The surface this nanobody covers is mostly helical, with greasy pockets between the helices and a rim of charged and polar side chains, so a binder has to bury nonpolar groups and pair charges at once. The target is a DUF3990 domain-containing protein from Bacteroidales. Everything below, structures and outcomes alike, comes from computer prediction; nobody has measured binding here. Residues are numbered sequentially along each chain, not by an antibody scheme.

Target sequence: MAIYYHGSSVLFKSFDLSHALEGDGKVKFGYGVYLTSRYERAAHYAFNKKRPENKDYYVYTVEGPDKTEYNCLWQSPSCPVSESIVSRVKEKLGEDIPVEAIAEGKYFRKYVANRLVGVQESIKKMFGSAPYIGEIALANLLDSIGVDMMAQPFIWKPPFENIDLAIVNEKKVKILKIEKIELDAKKHLVPGSETLVKLE

Starting nanobody sequence: QVQLAETGGGLVQPGGARTLSCAASESFSDFNTSGWYRQAPGKPRELVAEIFRLGFTLYGDSLKGRFTISRDNAANTVNLQMNNLAPEDTALYYCNAGRYEGRDSQNYWGQGTQVTVSS

The two are predicted to dock like this:
Amino acid sequence: MAIYYHGSSVLFKSFDLSHALEGDGKVKFGYGVYLTSRYERAAHYAFNKKRPENKDYYVYTVEGPDKTEYNCLWQSPSCPVSESIVSRVKEKLGEDIPVEAIAEGKYFRKYVANRLVGVQESIKKMFGSAPYIGEIALANLLDSIGVDMMAQPFIWKPPFENIDLAIVNEKKVKILKIEKIELDAKKHLVPGSETLVKLE
Amino acid sequence: QVQLAETGGGLVQPGGARTLSCAASESFSDFNTSGWYRQAPGKPRELVAEIFRLGFTLYGDSLKGRFTISRDNAANTVNLQMNNLAPEDTALYYCNAGRYEGRDSQNYWGQGTQVTVSS
Repeated sequence: MAIYYHGSSVLFKSFDLSHALEGDGKVKFGYGVYLTSRYERAAHYAFNKKRPENKDYYVYTVEGPDKTEYNCLWQSPSCPVSESIVSRVKEKLGEDIPVEAIAEGKYFRKYVANRLVGVQESIKKMFGSAPYIGEIALANLLDSIGVDMMAQPFIWKPPFENIDLAIVNEKKVKILKIEKIELDAKKHLVPGSETLVKLE
Repeated sequence: QVQLAETGGGLVQPGGARTLSCAASESFSDFNTSGWYRQAPGKPRELVAEIFRLGFTLYGDSLKGRFTISRDNAANTVNLQMNNLAPEDTALYYCNAGRYEGRDSQNYWGQGTQVTVSS
């Protein structure tokens, strides 16, 4: 188990993906519970441009699965998808996956997401975008084969300890504590502003 | 031990319809996936339909859109509506549910329910 952080302008007791099929949003690097390895980065993301009237900002400290080659669709440039993940996805789909789609995790995600919703010429679409419902379908498939996350570095320097991730199953994310924070004019954490939120 | 129990099998005329139901001893919300497989005599077991935790569904290629899977969370059942049945649909139909704990894969199967399509 590892520690991650989530920033939000909304106070909640648990993460909820149960309304996935009602959404119409775009995903950054996959569908799931969005977390980061850095507190200050989570704090920066607590500001919601679509709800600027919300002036309360929170950082959730959470416990979730460790990142492994077995359970993580890793989306770093020039990093092929692990053979273990490719094999499990091939078995679930019942079809081969083109070598071009295996070459990088982002190509793999987009290819499979498009394939799951029946998009023609899915190999061409892996350089563009996938439909939102395809991203949800992929998250469901990954969950069903023991892949817990899709992740990428936000600092492109080995050993890639600075990551963003989407956990595909919110039941594997446990909230350990919630802190109310303050943001400066540039929406960065005001150091020392953190105060513990007590939950009933 | 998780227990799965299928109901709804039996003899059906060609072109007929039937609903299979699977009940579980645990909540279906505790599984990453659940669904239906079938096995005809002398053939390998094949996927019929699968419903994932967040509601996405996947169907076997040979079904031509005649089958629909659903989950009833209140009744705690996973149901398979089969329409326009043909003799090639004659098989033993199995309920399946699966989940992962880390790398530990847990898969559970029901005993199966026979569907026989005859003239």

In the starting model, CDR2 does much of the work. The binder's F52, L54 and F56 sit around the target's N140, E50 forms a salt bridge with K92, and R53 pairs with D143 and E170. CDR1 adds N32, hydrogen-bonded to D143. In CDR3, Y100 rests on S144, I145 and G146, and R103 lies against Y70. This is the first baseline, and each design is compared with the baseline of its moment.

The first design carries F52S/Y100N, and it ranks far lower. Both edits swap an aromatic ring for a small polar side chain, F52 having sat against N140, L141 and S144. The likely reason is lost nonpolar contact, but the model no longer settles on a clear placement, and the two edits can't be separated. The baseline stays.

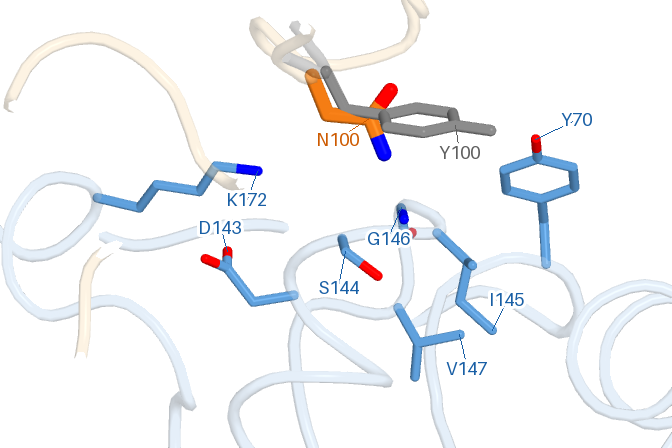
Close-up of the binder's Y100N edit, old side chain gray and new one orange, near target residues D143, S144, I145 and G146 in blue. Dashes in these pictures mark polar contacts in a single prediction; the text goes by what most predictions agree on, which may be fewer bonds.

Next comes S29A/R103G, expected to be a weaker binder. S29 held K171 through its backbone, which an alanine could in principle still do, while glycine removes the whole R103 side chain that lay against Y70. That makes R103G the easier suspect, but only a suspect: the pose is too uncertain to show which contacts survive. The baseline is unchanged.

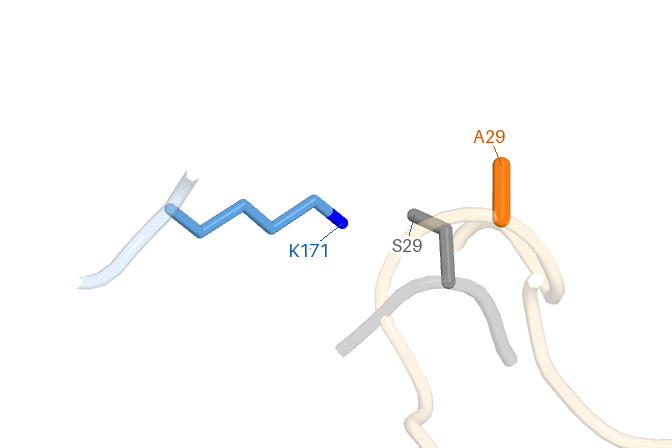
Close-up of the binder's S29A edit beside target residue K171.

F56L/R103D goes onto the same baseline, and the modelled interaction gets weaker. F56 filled a space between L116, A137 and N140; leucine is still nonpolar but has no ring. R103D reverses a charge. Either could matter, and with no reliable placement to inspect, the contacts don't say which. The edits are dropped.

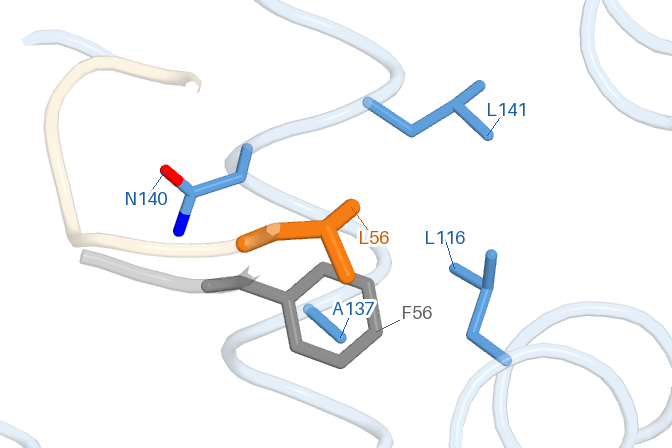
Close-up of the binder's F56L edit near target residues L116, A137, N140 and L141.

With Y100E/R103L, predicted binding is again weaker. Glutamate puts a negative charge where an aromatic ring rested on S144, I145 and G146, and leucine takes the positive charge off position 103. A charged group is probably a poor stand-in for that ring, though the pair was tested together and the modelled pose is unclear. The baseline holds.

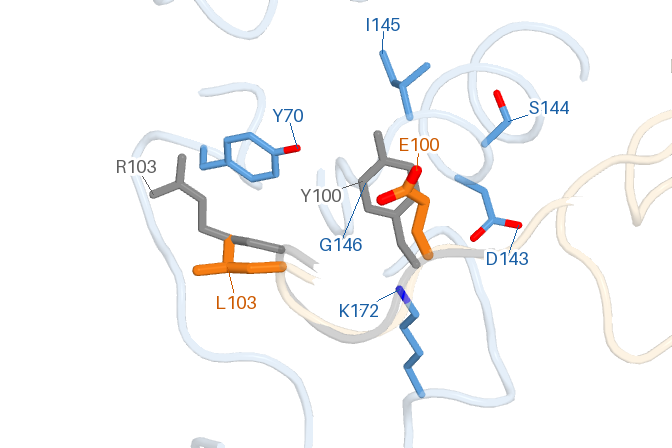
Close-up of the binder's Y100E and R103L edits near target residues Y70, D143, S144, I145 and G146.

F52L is a single edit, and it ranks higher. Leucine touches the same three target residues as phenylalanine did: N140, L141 and S144. What's new is nearby, where the backbones of G55 and F56 now hydrogen-bond to N140. A smaller nonpolar side chain may let the loop settle closer while keeping its contact. F52L is carried forward into the new baseline.

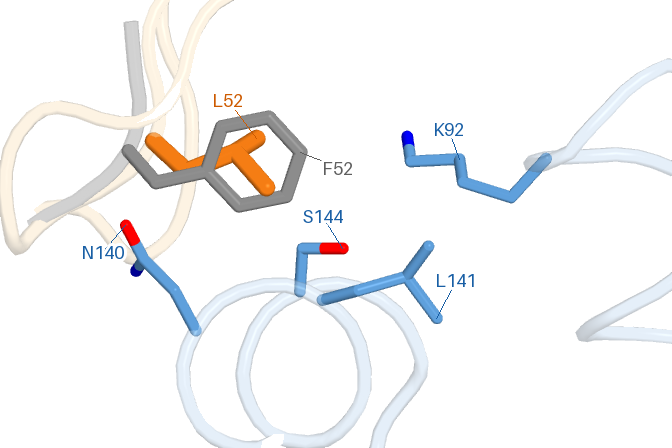
Close-up of the binder's F52L edit against target residues N140, L141 and S144, with K92 nearby.

F56V/S105Q is added to that, and the pair is predicted to be advantageous. V56 gives up L116 but keeps A137 and N140, and picks up Q120 and I123. Its backbone bond to N140 stays, and the backbone of T57 gains one to Q120. Residue 105 has no lasting contact with the target before or after, so the visible changes are all in CDR2. A compact nonpolar side chain seems to suit this spot, but S105Q was never tested apart. Both edits join the baseline.

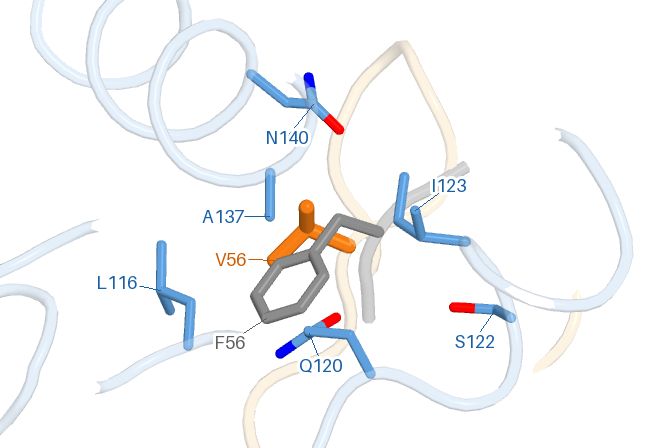
Close-up of the binder's F56V edit among target residues L116, Q120, I123, A137 and N140.

N32S/G55E leaves the prediction about level. S32 still hydrogen-bonds to D143 but loses the extra bond N32 made to that residue's backbone. E55 now lies against M126, while the backbone bonds from G55 to S122 and N140 disappear. The backbone of Y100 gains a bond to K172. Gains and losses plausibly offset each other. With no improvement, the baseline stays.

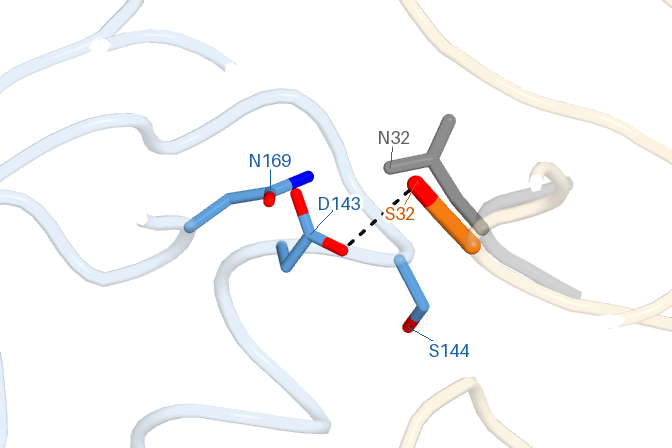
Close-up of the binder's N32S edit near target residues D143, S144 and N169.

L54F, tried alone, ranks lower, even though its own contacts grow. The ring reaches L17, S18, M126 and F127 as well as N140, and the backbone bond to N140 survives. Meanwhile the neighboring R53 loses its salt bridge with D143 and its hydrogen bond to the backbone of V168. The likely lesson is that extra nonpolar contact doesn't pay if it costs a good charge pair. L54 is kept.

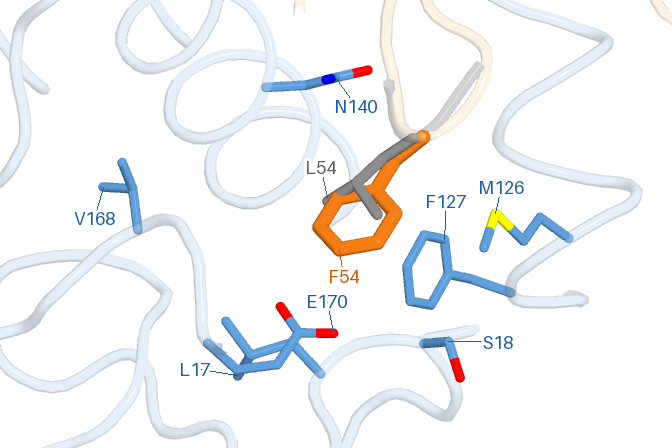
Close-up of the binder's L54F edit near target residues L17, S18, M126, F127 and N140.

L52V trims the leucine gained earlier, and predicted binding is far weaker. Valine is nonpolar too, but shorter, and probably can't fill the space by N140, L141 and S144 as leucine does. The model finds no dependable pose, so this rests on size alone. The baseline keeps L52.

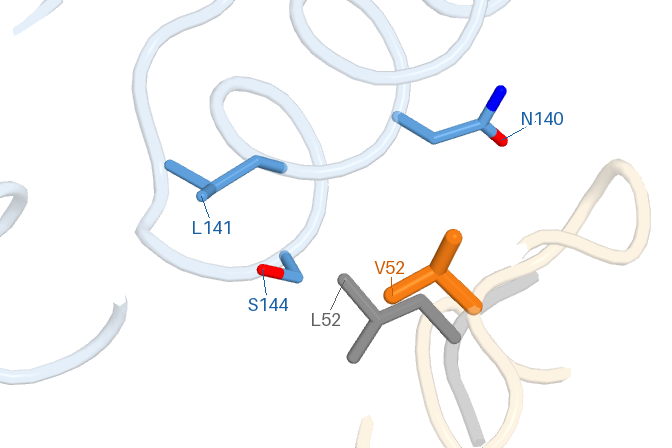
Close-up of the binder's L52V edit near target residues N140, L141 and S144.

L54V/V56F shrinks one CDR2 side chain and enlarges another. It is expected to be a much weaker binder. L54 touched N140, and V56 sat among Q120, I123, A137 and N140. Changing the sizes of two such close neighbors may upset how the loop fits, but the placement is uncertain and neither edit is isolated. The baseline remains.

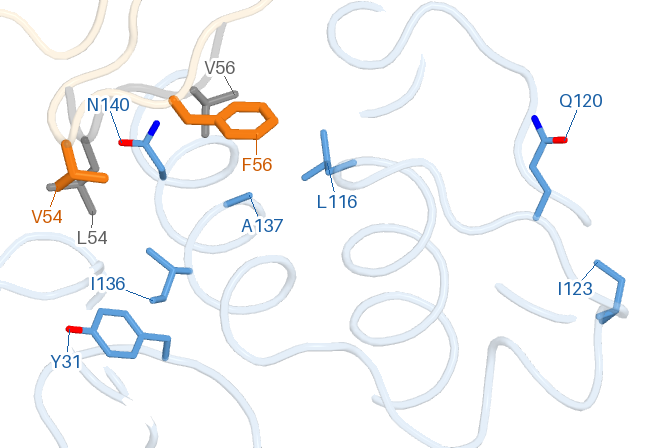
Close-up of the binder's L54V and V56F edits near target residues L116, Q120, I123, A137 and N140.

L58I/Y100F is predicted to be tolerated, with no real change in rank. I58 rests on K92 just as L58 did, and F100 stays on S144, I145 and G146. T33 also comes into contact with S144. In this pose Y100 makes no side-chain hydrogen bond, so losing its hydroxyl should cost little. The baseline is not replaced.

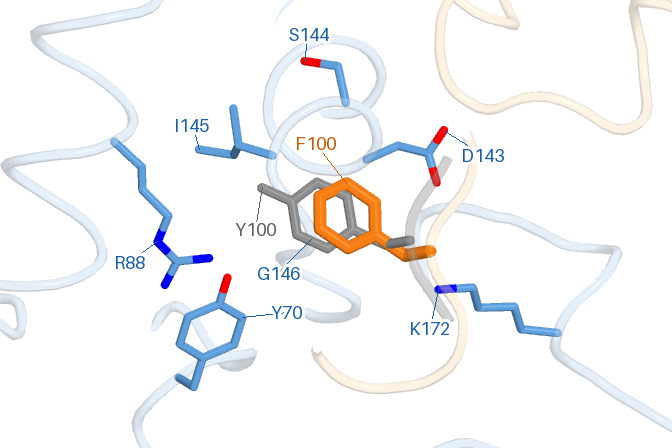
Close-up of the binder's Y100F edit near target residues D143, S144, I145 and G146.

T33H/L54F returns to phenylalanine at 54, now with a histidine in CDR1. The modelled interaction gets far stronger, and the whole pose shifts. H33 sits against S144, where T33 had only a faint contact with K92. F54 settles among L17, S18, M126, F127, I136 and N140, and its backbone bonds to S122 instead of N140. Framework residues join in: Y37 hydrogen-bonds to K92, and L47 rests on it. Some contacts go, including S29's backbone bond to K171 and N32's packing against D143. Since L54F alone ranked lower, the gain depends on having T33H alongside it, perhaps through the new pose; T33H alone is untested. Both edits are carried forward.

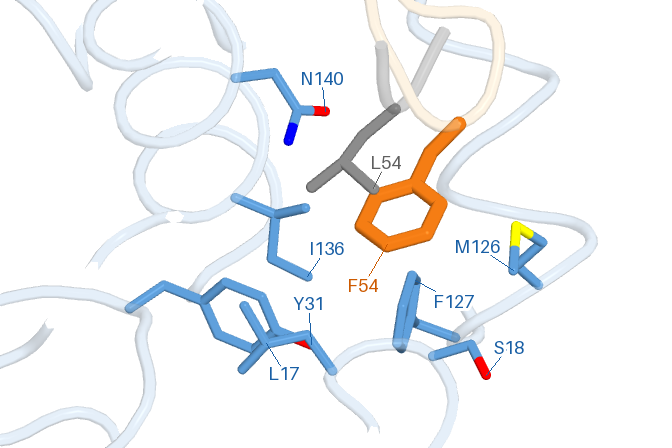
Close-up of the binder's L54F edit in the T33H/L54F design, among target residues L17, S18, M126, F127, I136 and N140.

In this new baseline, Y100 hydrogen-bonds to D143 and lies against D143, N169, K171 and K172. L58F/Y100H ranks far lower. F58 keeps K92 and adds L116, but H100 swaps the old set of contacts for the backbone of S144 plus I145 and G146. The pose shifts again, and Y37 and L47 let go of K92. Histidine is a smaller ring without tyrosine's hydroxyl, which may explain the lost grip on D143, though L58F could share the blame. The baseline stays.

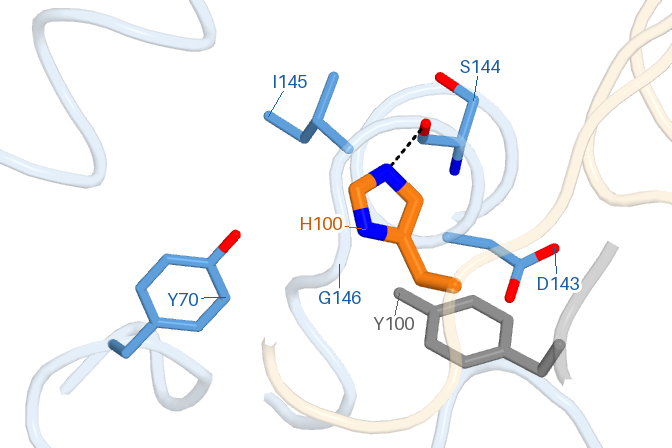
Close-up of the binder's Y100H edit, the old binder laid onto the new pose, near target residues D143, S144, I145 and G146.

V56F/R103P is predicted to be strongly damaging. F56 finds plenty of nonpolar company: L21, I123, I133, I136 and A137. R103, however, had a salt bridge with E63, a backbone bond to K172 and contact with M1, and P103 has none of these. F54 also loses M126 and its backbone bond to S122. Proline can't carry the charge that pairs with E63, which makes it the likelier cause, but this design can't prove it. The edits are discarded.

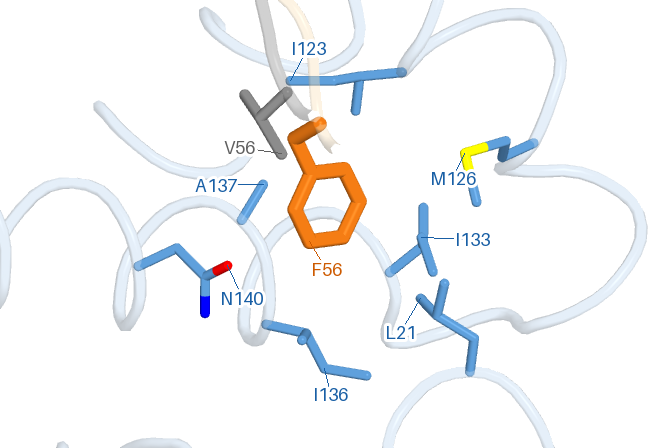
Close-up of the binder's V56F edit near target residues L21, I123, I133, I136 and A137.

V56F/Q106V keeps R103 in place, and the result is roughly even with the baseline. F56 again rests on I123, I133, I136, A137 and N140, while residue 106 has no lasting target contact either way. F54 loses M126 and the backbone bond to S122 here as well, so those losses alone don't account for the previous drop. That shifts more suspicion to R103P. With nothing gained overall, V56 stays.

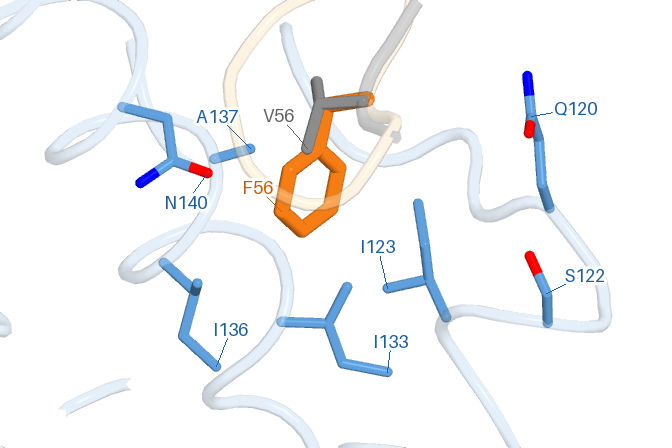
Close-up of the binder's V56F edit in the V56F/Q106V design, near target residues Q120, I123, I133, I136 and A137.

T57D/L58M makes for a far weaker predicted binder. T57 reaches Q120 through its backbone, and L58 sits on K92. Aspartate adds a negative charge and methionine is a more flexible nonpolar side chain, but the pose is unsettled and the contacts don't explain the size of the drop. The baseline is kept.

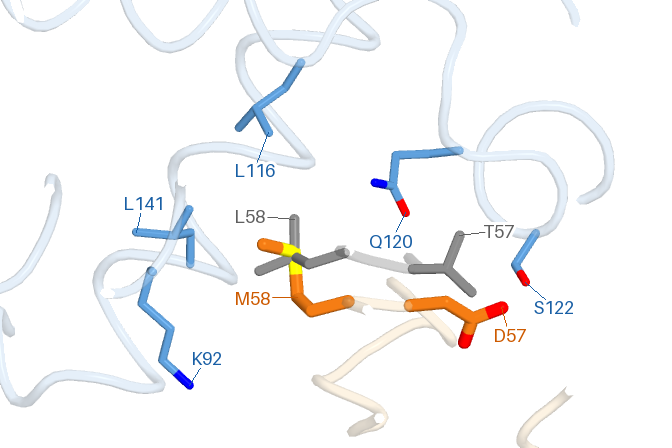
Close-up of the binder's T57D and L58M edits near target residues K92, L116, Q120 and S122.

R103V tests position 103 by itself, and it ranks far lower. Valine has no lasting contact with the target: the salt bridge with E63, the backbone bond to K172 and the contact with M1 all go. Y100 also loses K171, and a new hydrogen bond from R53 to N169 doesn't make up for it. A neutral side chain can't pair with E63, which is the plainest reading. The baseline keeps R103.

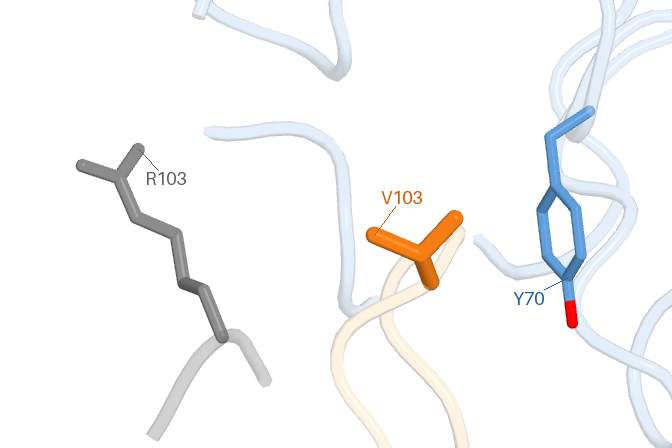
Close-up of the binder's R103V edit, the old binder laid onto the new pose, near target residue Y70.

The best design overall is therefore the baseline with T33H, F52L, L54F, F56V and S105Q, and it ranks far higher than the start.

Final nanobody sequence: QVQLAETGGGLVQPGGARTLSCAASESFSDFNHSGWYRQAPGKPRELVAEILRFGVTLYGDSLKGRFTISRDNAANTVNLQMNNLAPEDTALYYCNAGRYEGRDQQNYWGQGTQVTVSS

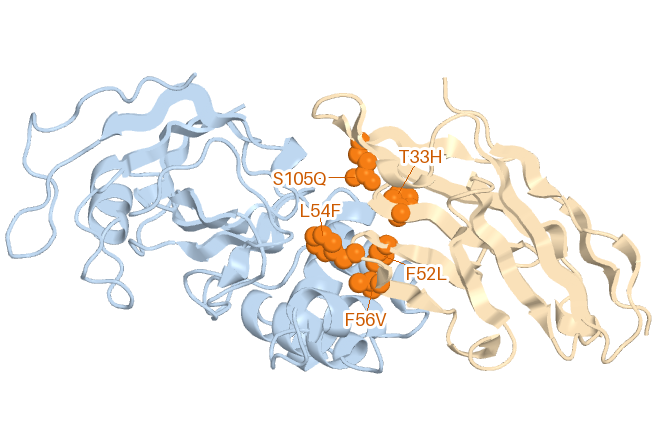
The whole final complex, target pale blue and binder pale orange, with the side chains that differ from the start as orange spheres.

So what do the predictions favor against this target? CDR2 should present nonpolar side chains of fitted size. Leucine is the best seen at 52, beside N140 and L141; valine there is strongly disfavored. Phenylalanine at 54 suits the pocket of L17, M126, F127 and I136, but only when paired with H33. Position 56 is more forgiving: valine works, and phenylalanine held level in one later design. At 58, leucine on K92 is the safe choice, and isoleucine looked acceptable.

Around that core, charges need partners. R103 opposite E63 is the clearest case, since removing it alone was predicted to be very costly. E50 with K92 and R53 with E170 look worth keeping, though neither was edited. At 100, keep an aromatic ring, preferably tyrosine, which reaches D143 in the final pose; phenylalanine was tolerated only in the earlier pose, and asparagine, glutamate and histidine all appeared in lower-ranking pairs. N32 also bonds to D143, and serine was a passable substitute.

Avoid shortening L52, neutralizing R103, or judging an edit by its contact count alone: F54 touched more of the target both times, and its neighbors decided whether that helped.